Engineer: The target is a secretion system C-terminal sorting domain-containing protein, possibly just one domain of it: MFAKIRSNTFIDALTLELMAPIQSSLKAILRDERGYECSRLETNIPQGDKTVTWKGLNDLPYGVYTLELFQGGDEMIMRLVKRI
The starting design is a 94-residue minibinder: MKKKMRKKLTVNWKGKTQTLTFLIGENKGKLILQIFNKYGEELFFVEGADVKDSVSKVASLFIFPIKDFLKKKDIPRVRKVLVSLLKQYKKENN

The two are predicted to dock like this:
Amino acid sequence: MFAKIRSNTFIDALTLELMAPIQSSLKAILRDERGYECSRLETNIPQGDKTVTWKGLNDLPYGVYTLELFQGGDEMIMRLVKRI
Amino acid sequence: MKKKMRKKLTVNWKGKTQTLTFLIGENKGKLILQIFNKYGEELFFVEGADVKDSVSKVASLFIFPIKDFLKKKDIPRVRKVLVSLLKQYKKENN
């Protein structure tokens, strides 16, 4: 585990807080209940910044999603719900 | 055939004192934490701790994504439950 999320529900954006800044990049994949990729974020983490805001999710259908996170060979998965 | 381990604990979760079920399972060598309310609704799911890591390390790793949902006094209580479940999980599943 190298990240936490402010809420496991979202409307149009996700905010991630990273545990440690020892990695150069973050990859995040959001998948629907069928396992299909709905959105992707690949970004470099600025020095001294542990918060990542992922915008542009408003057009996704309401429902359950899987968030896959990758940082420096580490991976983790969280379940999220997009709500009205 | 992996056996899941579960235990209940009454905590303040997101400002509400409630009895939650903490469940430890595994998918392809990665440990999973799930948290359910008394109605069986899933309140939290995270997967990613390596099954080969020590109980102490995994417990700390699972606390990180949930600690802000708990009152400060409940964090060590939850951690103790996770350690107990992880010890049971390793014992039952070798």
Where do they meet?

Analyst: The binder's fourth strand pairs with the target's backbone at I77 and R79, while its first helix lies against target M1, A3, K4 and M19. All structures and outcomes here are computed predictions, not measurements, and real binding may differ.

Engineer: Each round mutates the parent, the best binder so far. Its helix residue F69 grazes target I5 and R6. Is binding lost with F69V?

Analyst: Yes, predicted binding declines sharply. Valine only brushes target R6, and binder V46 loses its packing against target M78. These small shifts don't explain so large a drop.

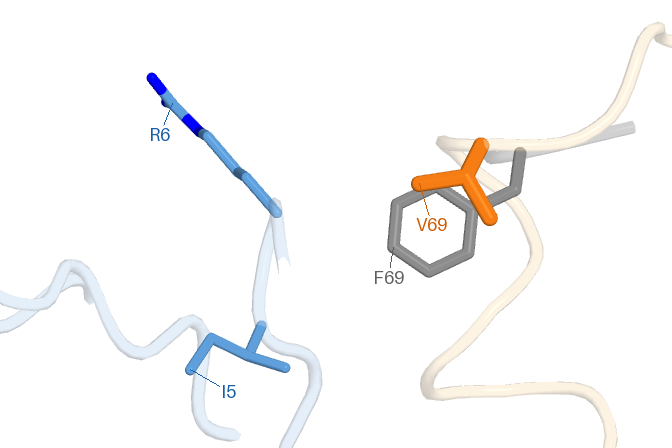
F69V beside target I5 and R6, with the old side chain gray, the new one orange and target residues blue. Only one of the repeated predictions is pictured each time, with dashes for its possible hydrogen bonds; only those that persist from model to model count as bonds in the text.

Engineer: Binder E42 forms a salt bridge with target R79, and F62 rests on target M1. What's the verdict on E42Q+F62V?

Analyst: Unfavorable: much weaker predicted binding. The binder can't be placed reliably. Losing the charge, the aromatic ring or both could be responsible.

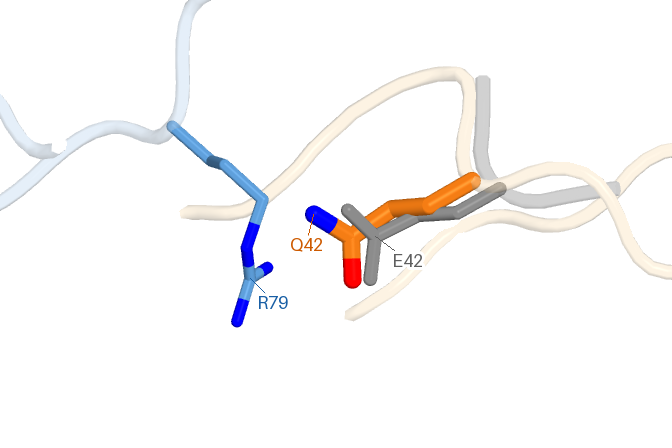
E42Q near target R79, with the variant laid onto the earlier design's pose.

Engineer: On the helix, F64 contacts target A3, K4 and M19, while K67 sits near the similarly charged target K4. Does F64W+K67E hold the target more firmly than the parent does?

Analyst: Yes, far more firmly in the prediction, and it becomes the parent. Tryptophan keeps those contacts, reaches target L18 and makes a backbone hydrogen bond to target K4, which E67 only skims. Broader packing and relief of charge repulsion may both help, but their shares can't be separated.

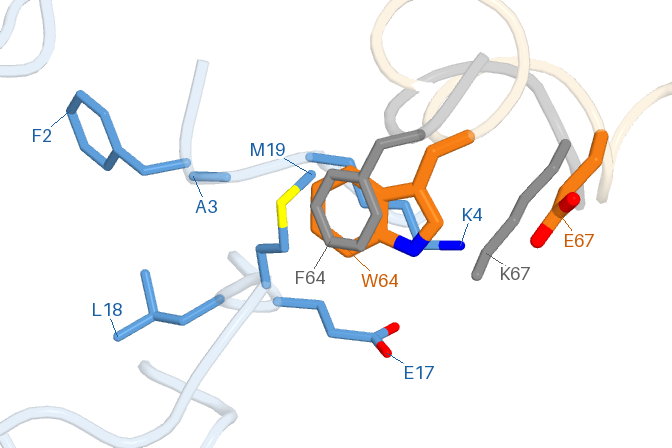
F64W+K67E with target A3, K4, L18 and M19.

Engineer: Binder E42 pairs with target R79. F45, on the strand, covers target I77, M78 and R79 and bonds to R79's backbone. Is binding lost with E42R+F45D?

Analyst: Yes, expected binding falls steeply, and no dependable arrangement emerges. Arginine may repel target R79, and aspartate puts a charge where a ring provided packing.

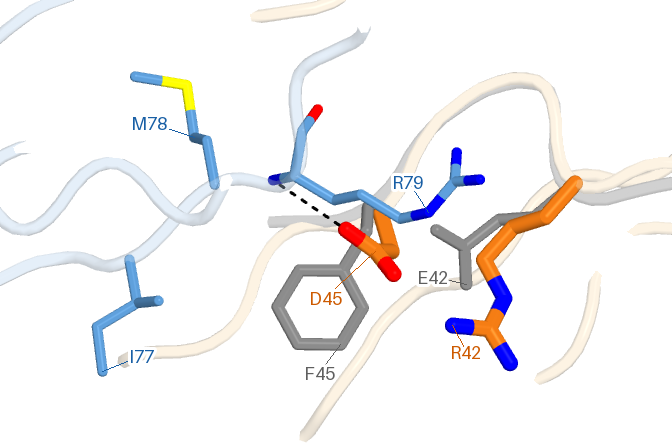
E42R+F45D with target I77, M78 and R79.

Engineer: Binder L43 makes a backbone hydrogen bond to target N8, which F44 lightly touches. What's the verdict on L43F+F44M?

Analyst: Unfavorable: modelled binding is much weaker. Both positions keep their contacts, but binder K14 loses its hydrogen bond to target N8, and F45 comes off target I77. The original side chains may help position their neighbors.

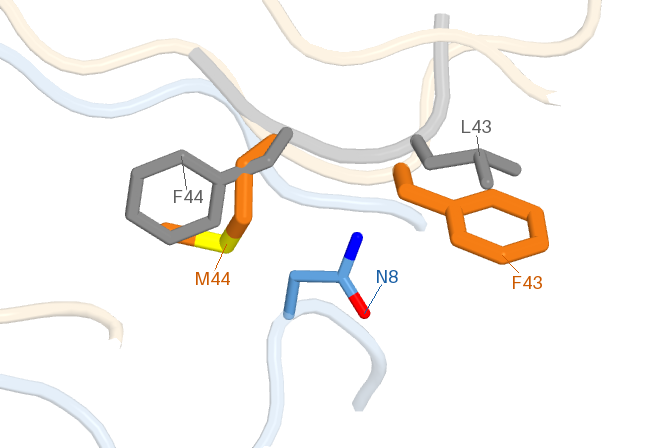
L43F+F44M beside target N8.

Engineer: Binder F44 grazes target N8, and W64 lies against target A3, K4, L18 and M19. Does F44Q+W64Y give a firmer hold?

Analyst: No, the predicted hold is far looser. Tyrosine keeps that packing, adds target F2 and trades the backbone bond to K4 for bonds to the L18 and M19 backbone. Q44 still grazes target N8, while binder F45 leaves target I77. The contacts don't readily account for the loss.

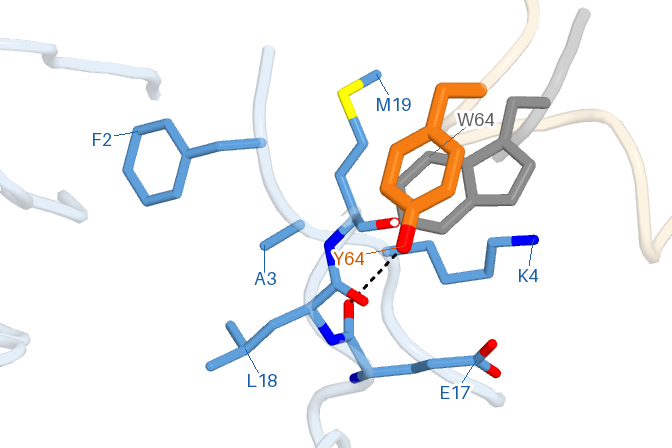
W64Y among target F2, A3, K4, L18 and M19.

Engineer: Binder F45 covers target I77 through R79, and W64 occupies the patch around target K4 and M19. Is binding lost with F45Y+W64Y?

Analyst: No, it's predicted to be preserved, and the parent stays. Y45 keeps the backbone bond but loses target I77, Y64 exchanges target L18 for F2, and E67 gains a salt bridge to target K4. Tyrosine seems tolerable at both positions, which casts suspicion on F44Q in the previous round.

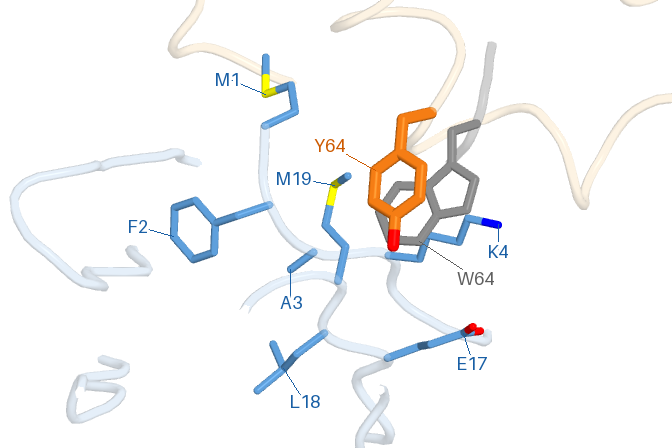
W64Y with target F2, A3, K4, L18 and M19.

Engineer: The strand's A49 just reaches target M1. What's the verdict on A49L?

Analyst: Indifferent: no real change in computed binding, so alanine stays. Leucine does settle against target M1, but extra contact there apparently adds little.

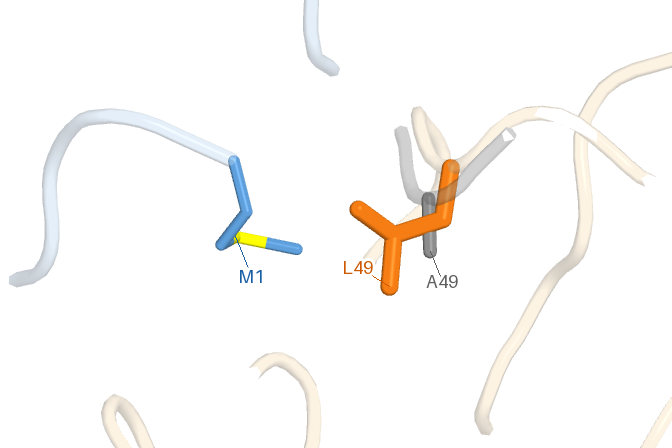
A49L beside target M1.

Engineer: Binder L43 bonds through its backbone to target N8, and F45 lies across target I77, M78 and R79. Does L43F+F45A leave the target more firmly bound?

Analyst: No, much less firmly, by the prediction. Both backbone bonds survive and F43 leans on target N8, but alanine loses target I77 and M78. Binder W64 also loses target L18 and its bond to K4. The missing ring is a plausible cause, though L43F has now appeared in two losing pairs.

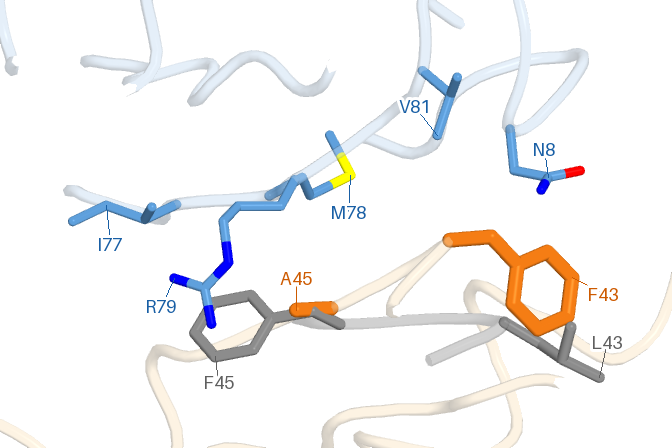
L43F+F45A with target N8, I77, M78 and R79.

Engineer: Binder E67 makes only glancing contact with target K4. Is binding lost with E67Q?

Analyst: No, modelled binding is preserved, and the parent is unchanged. Glutamine touches target K4 just as lightly, suggesting that a negative charge isn't essential here.

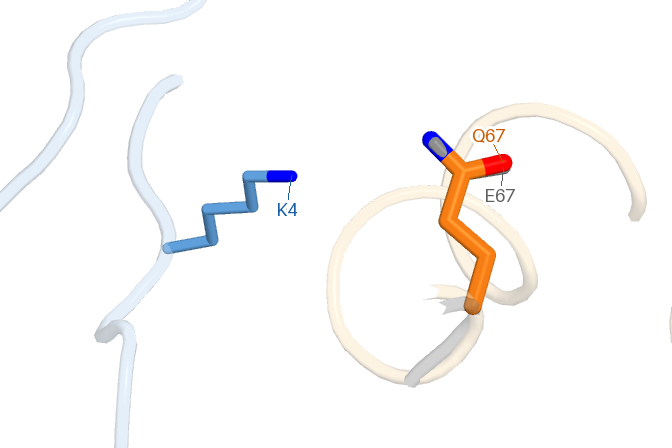
E67Q beside target K4.

Engineer: In this parent, F69 rests against target R6 and S7. What's the verdict on F69N?

Analyst: Indifferent: predicted binding hardly moves, and F69 stays. Asparagine only brushes target R6, and binder K14 loses its bond to target N8. The ring seems dispensable here, so lost bulk alone is a poor explanation for valine's result in the earlier parent.

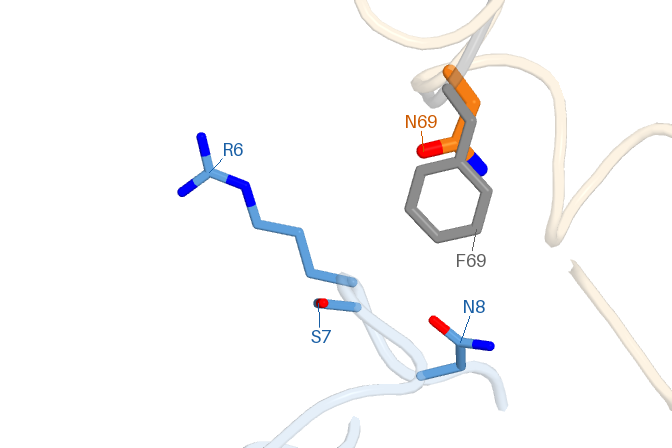
F69N near target R6, S7 and N8.

Engineer: Binder E47 lies against target I77, and their backbones share a hydrogen bond. Does E47M bind more firmly?

Analyst: No, it's expected to bind about as firmly, and it isn't kept. Methionine preserves both interactions, probably because backbone pairing depends little on this side chain's charge.

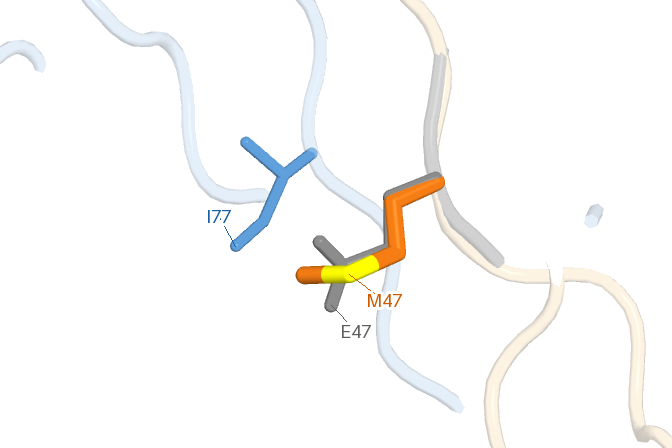
E47M beside target I77.

Engineer: Binder E42 has its salt bridge to target R79, and the helix's P65 contacts target M1. Is binding lost with E42Q+P65I?

Analyst: No, computed binding holds, and the parent stays. Q42 scarcely reaches target R79, while I65 adds packing against target K4 and E67 forms a salt bridge with it. Either the bridge to R79 is expendable or the gains offset it. That makes F62V the likelier culprit in the second round, without proving it.

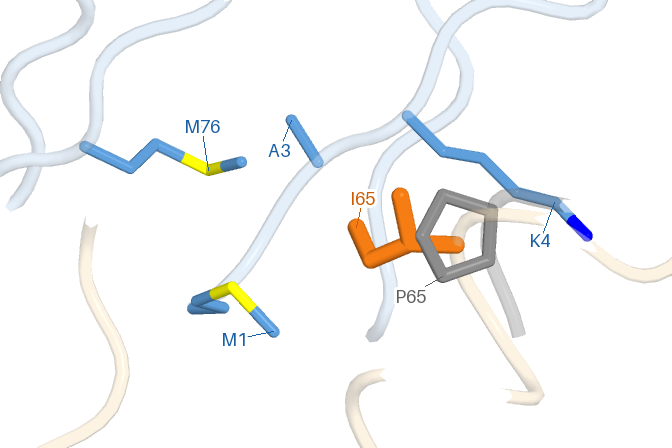
P65I with target M1, A3, K4 and M76.

Engineer: Binder P65 still sits against target M1. What's the verdict on P65N?

Analyst: Favorable: stronger predicted binding, making this the new parent. Asparagine packs against target M1 and K4 and hydrogen-bonds to the backbone of A3, while binder E67 bridges to target K4. The isoleucine variant had that packing and bridge too, so the hydrogen bond is the likely advantage, although E42Q clouds the comparison.

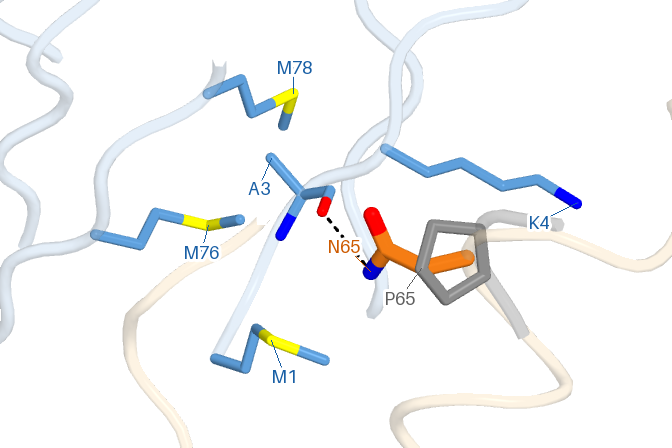
P65N with target M1, A3, K4, M76 and M78.

Engineer: The strand's V46 also touches target M1. Does V46K tighten the hold?

Analyst: No, the modelled hold is far weaker. Lysine adds contact with target M76 and M78, but binder N65 loses its bond to target A3 and its packing against K4, and binder F45 leaves target I77. A long, charged side chain among methionines probably carries a burial cost and disturbs its neighbors.

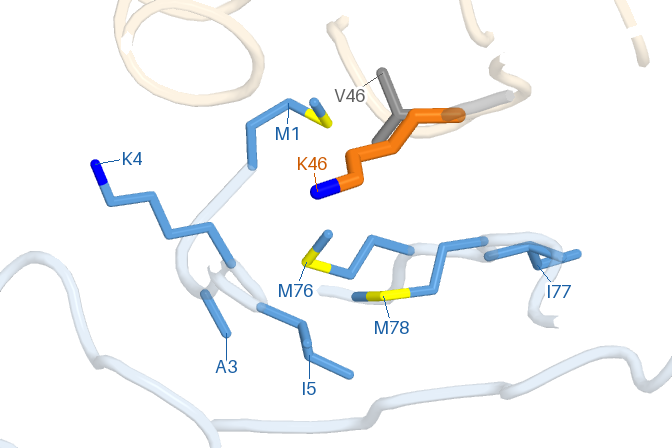
V46K among target M1, M76, I77 and M78.

Engineer: Binder E47 pairs with target I77, and G48 skims target M1, E75 and M76. Is binding lost with E47F+G48Y?

Analyst: Yes, predicted binding drops greatly. F47 keeps the pairing and Y48 presses on target M1, but binder K30 loses its salt bridge to target D74. There may be little room for a ring in place of glycine, though neither mutation is tried alone.

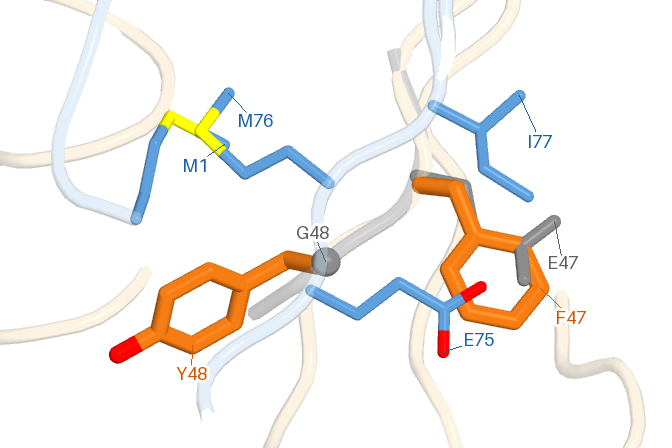
E47F+G48Y with target M1, E75, M76 and I77.

Engineer: Which design comes out best overall?

Analyst: The one carrying F64W+P65N+K67E. Its interface is confidently modelled, and it's predicted to bind far better than the start: MKKKMRKKLTVNWKGKTQTLTFLIGENKGKLILQIFNKYGEELFFVEGADVKDSVSKVASLFIWNIEDFLKKKDIPRVRKVLVSLLKQYKKENN

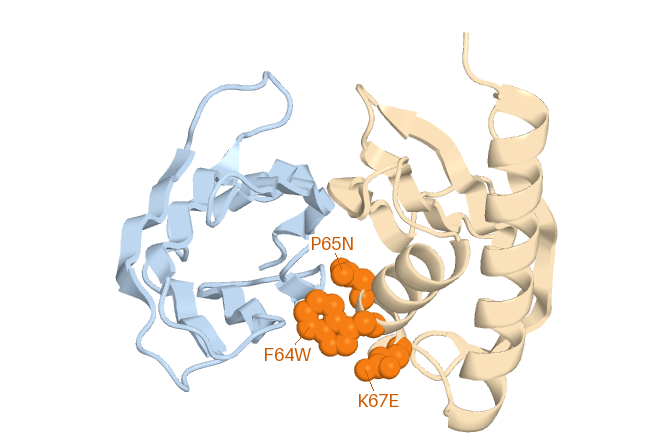
The final complex, with the target pale blue, the binder pale orange and the side chains changed by F64W+P65N+K67E as orange spheres.

Engineer: What does this target want from a binder?

Analyst: The predictions favor a strand paired with target I77 and R79, and a helix covering the target's N-terminal residues. On that helix, they favor a large aromatic at 64 against target A3, K4, L18 and M19, together with glutamate or glutamine at 67, near target K4. Asparagine at 65 adds a bond to the backbone of target A3.

On the strand, they favor an aromatic at 45 and a compact hydrophobic residue at 46. The best design also keeps L61 and F62 against target M1, and salt bridges from K30, E42 and D68 to target D74, R79 and K4, respectively, though none of these is tested alone. Methionine at 47, leucine at 49 and asparagine at 69 are tolerated without gain.

The predictions argue against lysine at 46 and valine at 69. With less certainty, since the mutations come in pairs, they discourage removing the rings at 45 or 62, reversing the charge at 42, altering L43 and F44, or putting aromatics at 47 and 48. Extra contact alone doesn't reliably improve predicted binding.